# Tuning a minibinder against a DUF1491 protein

The target is a bacterial DUF1491 domain-containing protein.

Target sequence: MIIELKSEILINAGIRAAERNFTNAYVTKRGDSEAGAIFVKVDTLDGYAKLFTRNLKYDLINENDVVEFVNLYPDKKLQNIDIDKRITKEIQIDSDCWIVEIEDKEGRNPFQNLNC

Starting binder: QAYAFLDPARLPPDEQELFREERPRFRRLVRRPGLLDADSAETEAQAMHRYFRRRLARYRRARRRQ

Co-folded model of the target and the binder:
Amino acid sequence: MIIELKSEILINAGIRAAERNFTNAYVTKRGDSEAGAIFVKVDTLDGYAKLFTRNLKYDLINENDVVEFVNLYPDKKLQNIDIDKRITKEIQIDSDCWIVEIEDKEGRNPFQNLNC
Amino acid sequence: QAYAFLDPARLPPDEQELFREERPRFRRLVRRPGLLDADSAETEAQAMHRYFRRRLARYRRARRRQ
Repeated sequence: MIIELKSEILINAGIRAAERNFTNAYVTKRGDSEAGAIFVKVDTLDGYAKLFTRNLKYDLINENDVVEFVNLYPDKKLQNIDIDKRITKEIQIDSDCWIVEIEDKEGRNPFQNLNC
Repeated sequence: QAYAFLDPARLPPDEQELFREERPRFRRLVRRPGLLDADSAETEAQAMHRYFRRRLARYRRARRRQ
């Protein structure tokens, strides 16, 4: 449905996706509704967390934005404190970003599978 | 399927100029210590384009209010 992928629409869709999977997810910082960067922290509940962000992609054939999230540290297990430091740095650089925090033992990101 | 990062060359001339004017600042931002280390999957170009997308949105909103 989304031809224009506004950040707030993606946030709301992601929260609903987490709810459908009985996954705790909440917006800990709101950002710019249209184009705010989105960071998703997934706390794996063992002292570690993953950090995802929306990858900027454009479908050249269909001429629309593509929803894709990438793990910023795919090959490394980082403690919550280190992930929080990165988030704090991103906020200081760009106060208009969105922060979502999710709790999931398997490290899954419900935003990854959004149907747009 | 053809996917691309936001390509400044495909933008209208005024938006291309915006990118050129902002590029040094974005480059400084992405090169700050602790942001893009060797373990990060995000490249400098990807991070710069993320910051530019936000700047572009603000520019477009300001243009619409004129």

All structures and outcomes here come from comparing computed models, and none is measured.

## 1. L29A and R64T

Problem: Which way does predicted affinity move with binder substitutions L29A and R64T?

Solution: Downward. L29A trims a hydrophobic side chain in helix 1, and R64T removes a charge in helix 2. Neither design is placed reliably on the target, so contacts cannot explain the drop. The starting binder remains the current lead.

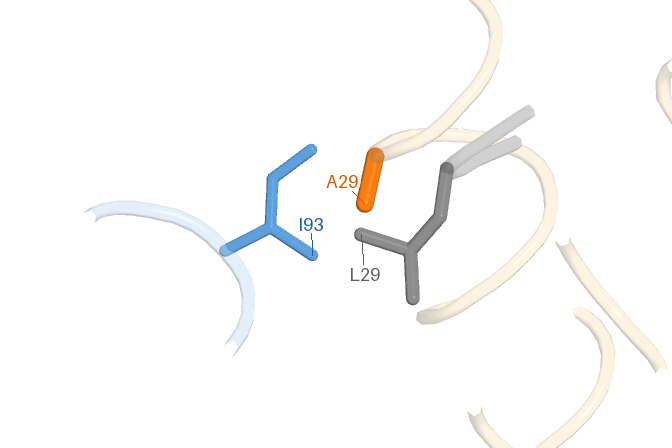
L29A near target I93, with the old side chain gray, the new one orange and target residues blue. Throughout, dashed lines are the polar contacts of just the one model drawn; the text goes by what most predictions agree on, which may be fewer bonds.

## 2. R32E and D39A

Problem: R32E with D39A: keep or toss, binding-wise?

Solution: Either, since predicted binding is about the same. Reversing a charge in helix 1 and removing one in a loop leaves the placement uncertain. Neither substitution is carried forward.

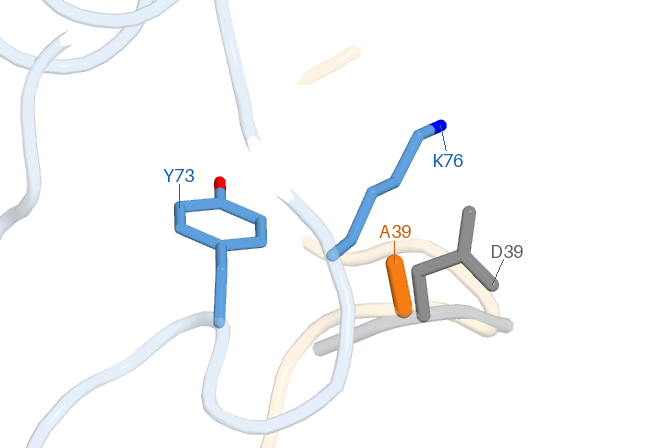
D39A with target Y73 and K76.

## 3. A2N

Problem: How does the A2N mutant bind compared with the current lead?

Solution: About equally well, by prediction. A polar amide near the binder's N-terminus yields no dependable pose to interpret, and A2 stays.

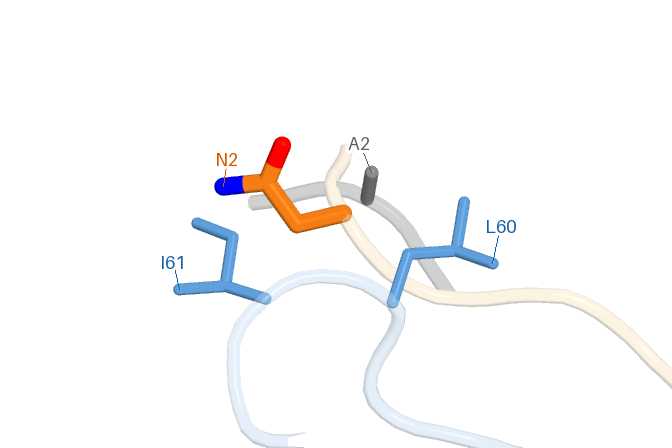
A2N with target L60 and I61.

## 4. E42D

Problem: Is E42D affinity-enhancing, affinity-reducing or neutral?

Solution: Affinity-enhancing in the model, and a well-defined pose appears. In the loop between the binder's helices, D42 rests against target L72 and forms a salt bridge with target R86, despite the like charge of target E90 nearby. Aspartate is one carbon shorter than glutamate, which may position the same charge better. This mutant becomes the current lead.

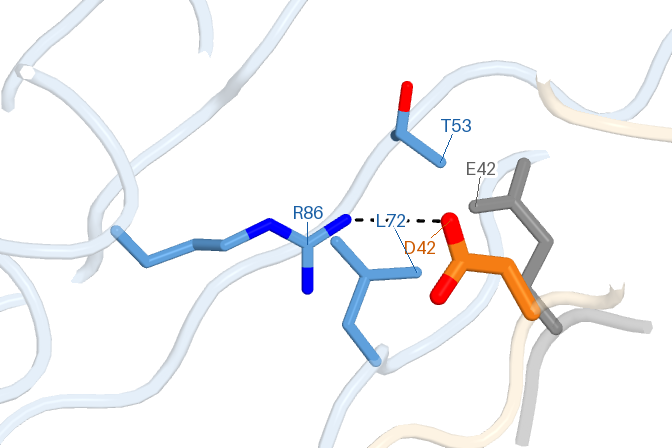
E42D with target T53, L72 and R86.

## 5. R53M and R64S

Problem: Does R53M with R64S rate as positive, negative or null for affinity?

Solution: Negative, the prediction suggests. In binder helix 2, R53 pairs with target E4, hydrogen-bonds to the target backbone at L5 and touches target A35 and L56. Binder R64 pairs with target E34. Neutral replacements cannot keep these salt bridges, which may explain why the pose becomes uncertain. Both are discarded.

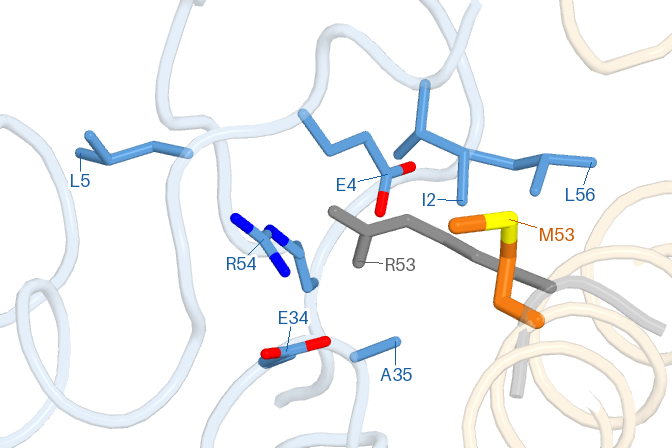
R53M with target E4, L5, A35 and L56.

## 6. A2I and R54Q

Problem: Where does predicted affinity go with A2I and R54Q?

Solution: Essentially nowhere, so the current lead stands. Binder position 2 keeps its backbone hydrogen bond with target L60. In helix 2, Q54 gives up the arginine's salt bridges to target D94 and D96 and only grazes that patch. Binder R58 gains a bridge to D96, perhaps compensating.

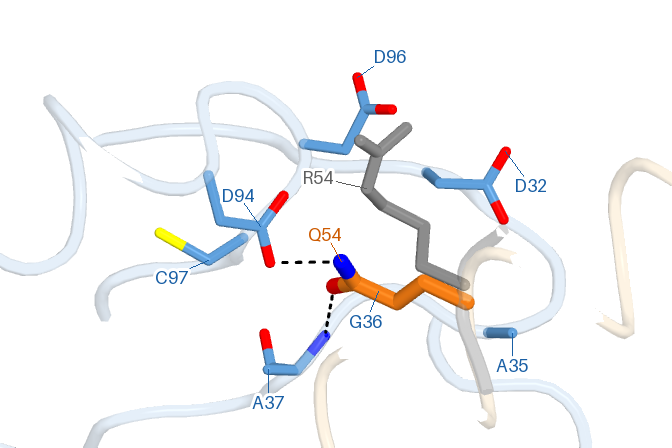
R54Q with target A35, G36, D94 and D96.

## 7. L35R and S40T

Problem: Should L35R with S40T be kept or tossed?

Solution: Tossed, as modelled binding worsens and the placement becomes unreliable. In the binder's central loop, L35 lies against target R86, E90 and I93, while S40 touches target Y73 and hydrogen-bonds to R86. Putting a positive charge beside target R86 is a plausible cause, though L35R is not tested alone.

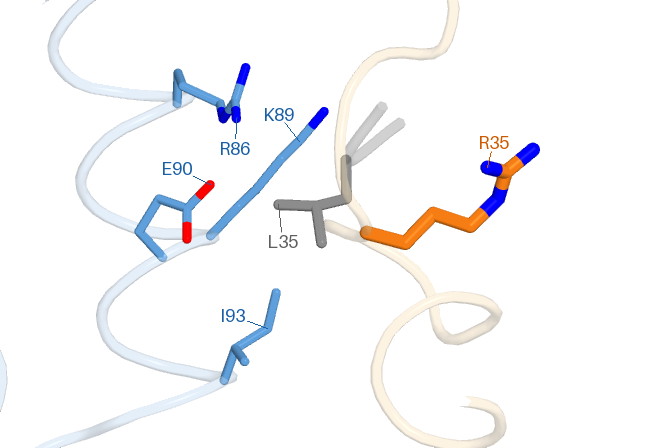
L35R with target R86, K89, E90 and I93.

## 8. G34W and R61K

Problem: How does the mutant carrying G34W and R61K compare with the current lead?

Solution: It is predicted to bind far more weakly, has no clear pose and is dropped. The backbone of binder loop residue G34 hydrogen-bonds to target K89, and R61 in helix 2 bridges target D32 and E34. Tryptophan may distort the loop, while lysine may span two acids less well than arginine.

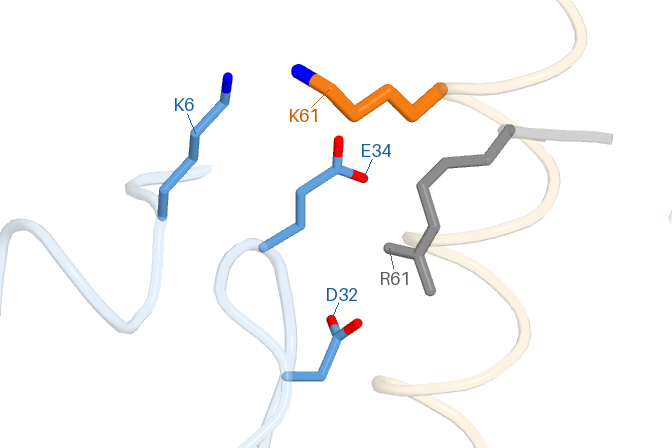
R61K overlaid on the earlier design's pose, with target K6, D32 and E34.

## 9. A41V and R53D

Problem: Does A41V with R53D enhance affinity, reduce it or leave it alone?

Solution: It sharply reduces predicted affinity and leaves the pose unresolved. Binder loop residue A41 shares a backbone hydrogen bond with target L72 and touches target P74, where branched valine may fit poorly. R53D turns the binder's partner for target E4 into a like charge, suggesting repulsion. Neither is kept.

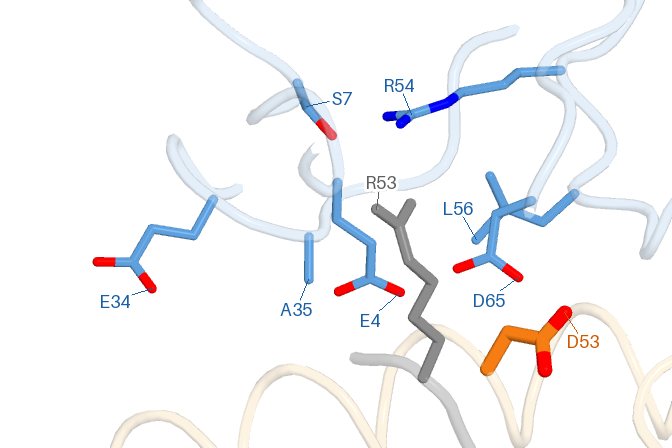
R53D with target E4, E34, R54 and L56.

## 10. D39W and S40L

Problem: Is D39W with S40L positive, negative or null for affinity?

Solution: Strongly negative in the model, with no trustworthy placement. Tryptophan cannot reproduce the salt bridge from binder D39 to target K76, nor leucine the hydrogen bond from binder S40 to target R86. Added bulk may also crowd the loop. The pair is discarded.

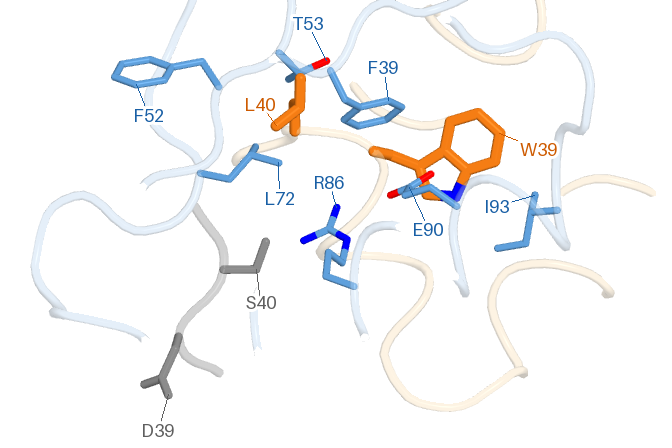
D39W and S40L overlaid on the earlier design's pose, with target residues including L72, R86 and E90.

## 11. P33L and R54Y

Problem: In which direction do P33L and R54Y move predicted affinity?

Solution: Upward, by a large margin. At the end of binder helix 1, P33 only brushes target K89, whereas L33 nestles against target K89, Q92 and I93 and makes a backbone hydrogen bond to K89. Binder Y54 trades the arginine's salt bridges for packing against target I3, A35, G36, A37 and L56.

The pose shifts, bringing binder F26 onto target I93 and costing some contacts, including the bridge from binder R50 to target E90. Better burial of nonpolar surface probably helps, but neither substitution can take sole credit. Both enter the current lead.

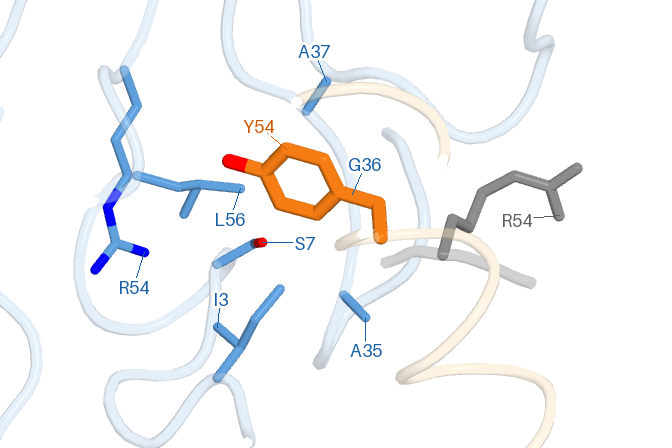
R54Y with target I3, A35, G36, A37 and L56.

## 12. R58K

Problem: R58K: keep or toss?

Solution: Toss, because computed binding worsens. In helix 2, binder R58 bridges target D94 and D96 and hydrogen-bonds to the backbone of target A35. Lysine keeps the charge but holds no lasting contact, suggesting that this site depends on arginine's broad array of hydrogen-bond donors.

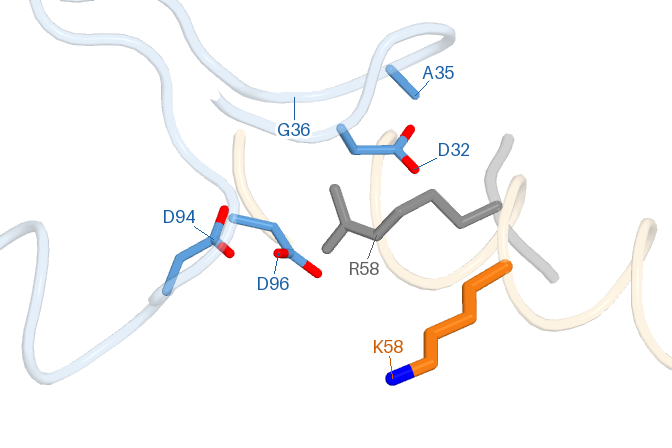
R58K with target D32, A35, D94 and D96.

## 13. G34A and R58K

Problem: How does a mutant with G34A and R58K bind relative to the current lead?

Solution: Far more weakly, by prediction, so it is dropped. Neither new residue engages the target consistently. The pose shifts, and even distant binder A4 loses its backbone hydrogen bond with target Y58. The loss exceeds that from R58K alone, which implicates G34A too.

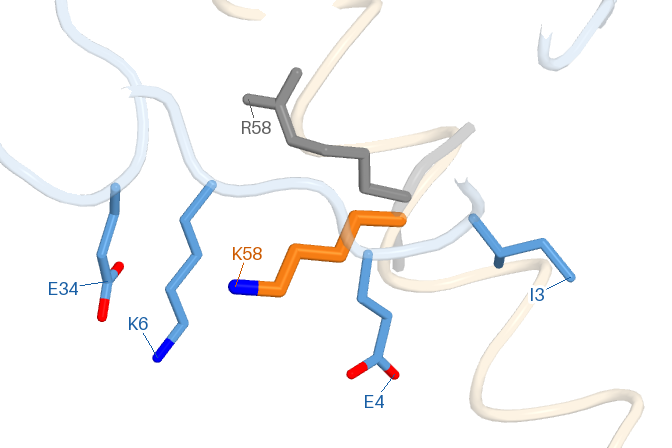
R58K with the old binder overlaid on the new pose, near target I3, E4, K6 and E34.

## 14. G34A

Problem: Is G34A alone affinity-enhancing, affinity-reducing or neutral?

Solution: Strongly affinity-reducing in the model, where one added methyl group leaves the placement uncertain. Glycine permits backbone angles that other residues resist, and the binder loop may need them to bond with target K89. That would also fit the G34W mutant. G34 stays.

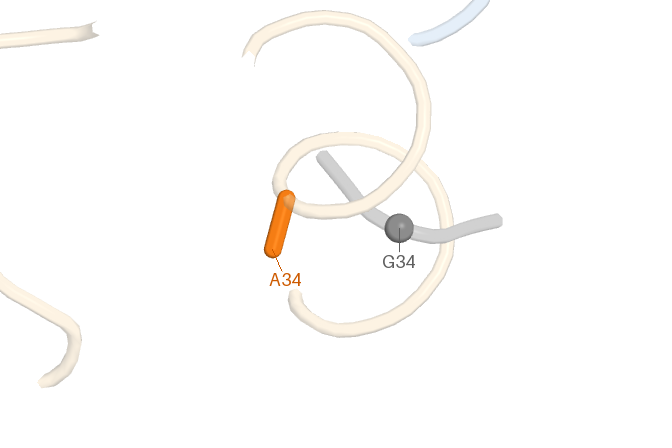
G34A overlaid on the earlier design's pose, with no target residue close enough to draw.

## 15. S40T

Problem: How does S40T rate for affinity: positive, negative or null?

Solution: Null, most likely, going by the prediction. Binder S40 now only skims the target, while T40 touches target Y73 and hydrogen-bonds to target R86 and the L72 backbone. Losses elsewhere, including binder L29 against target I93, may offset the gains. This tolerance points toward L35R as the trouble in mutant 7, although the lead has since changed. S40 is retained.

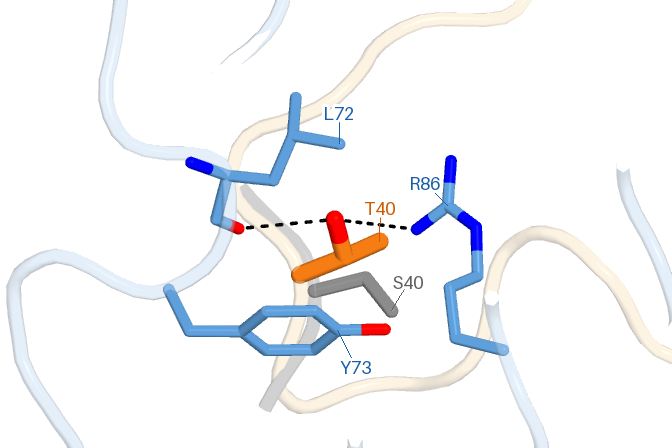
S40T with target L72, Y73 and R86.

## 16. R61H

Problem: Which way does predicted affinity move with R61H?

Solution: Downward. Binder R61 forms salt bridges with target D32 and E34, whereas H61 merely rests against E34. Histidine is shorter and mostly uncharged, probably a poorer match for this acidic pair. The current lead stands.

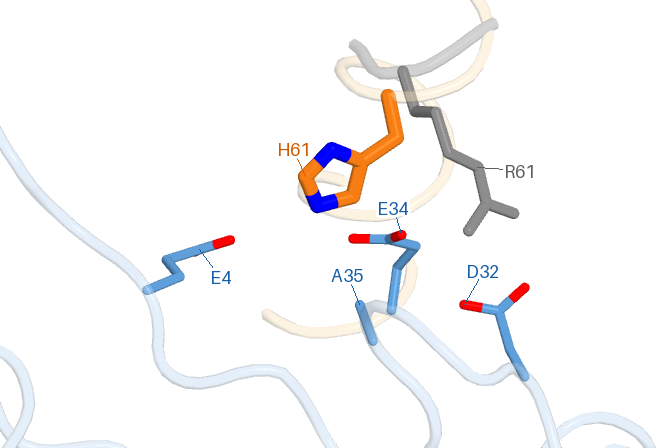
R61H with target E4, D32, E34 and A35.

## What this target wants from a binder

The best design carries P33L, E42D and R54Y, and is predicted to bind far better than the start, with a confidently modelled interface.

Final binder: QAYAFLDPARLPPDEQELFREERPRFRRLVRRLGLLDADSADTEAQAMHRYFRYRLARYRRARRRQ

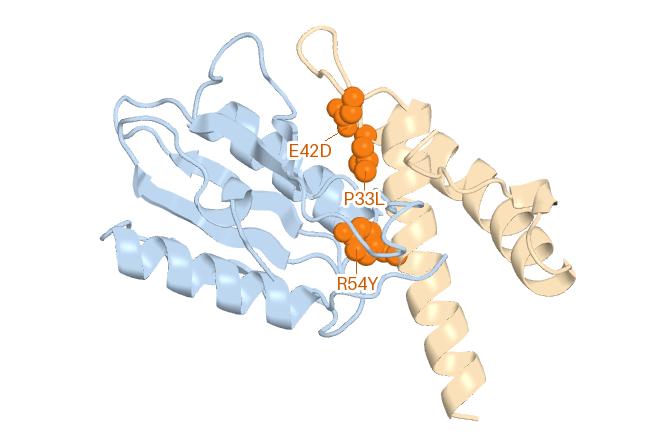
The final complex, with the target pale blue, the binder pale orange and the substituted side chains as orange spheres.

The predictions favor arginines along binder helix 2 facing the target's acids: R58 for D94 and D96, and R61 for D32 and E34. They also favor nonpolar packing, with an aromatic binder Y54 near target I3 and L56, and binder F26, L29, L33 and L35 gathered around target I93.

In the binder's central loop, the preferred pattern is glycine at 34, a short acid at 42 for target R86, and probably an acid at 39 for target K76, with small residues at 40 and 41. Binder position 2 interacts through its backbone and appears tolerant.

The models argue against replacing binder G34, or using lysine at 58 or histidine at 61. Less certainly, because the evidence comes from paired substitutions, they discourage a positive charge at 35, loss of the positive charge at 53 and added bulk at 39 to 41.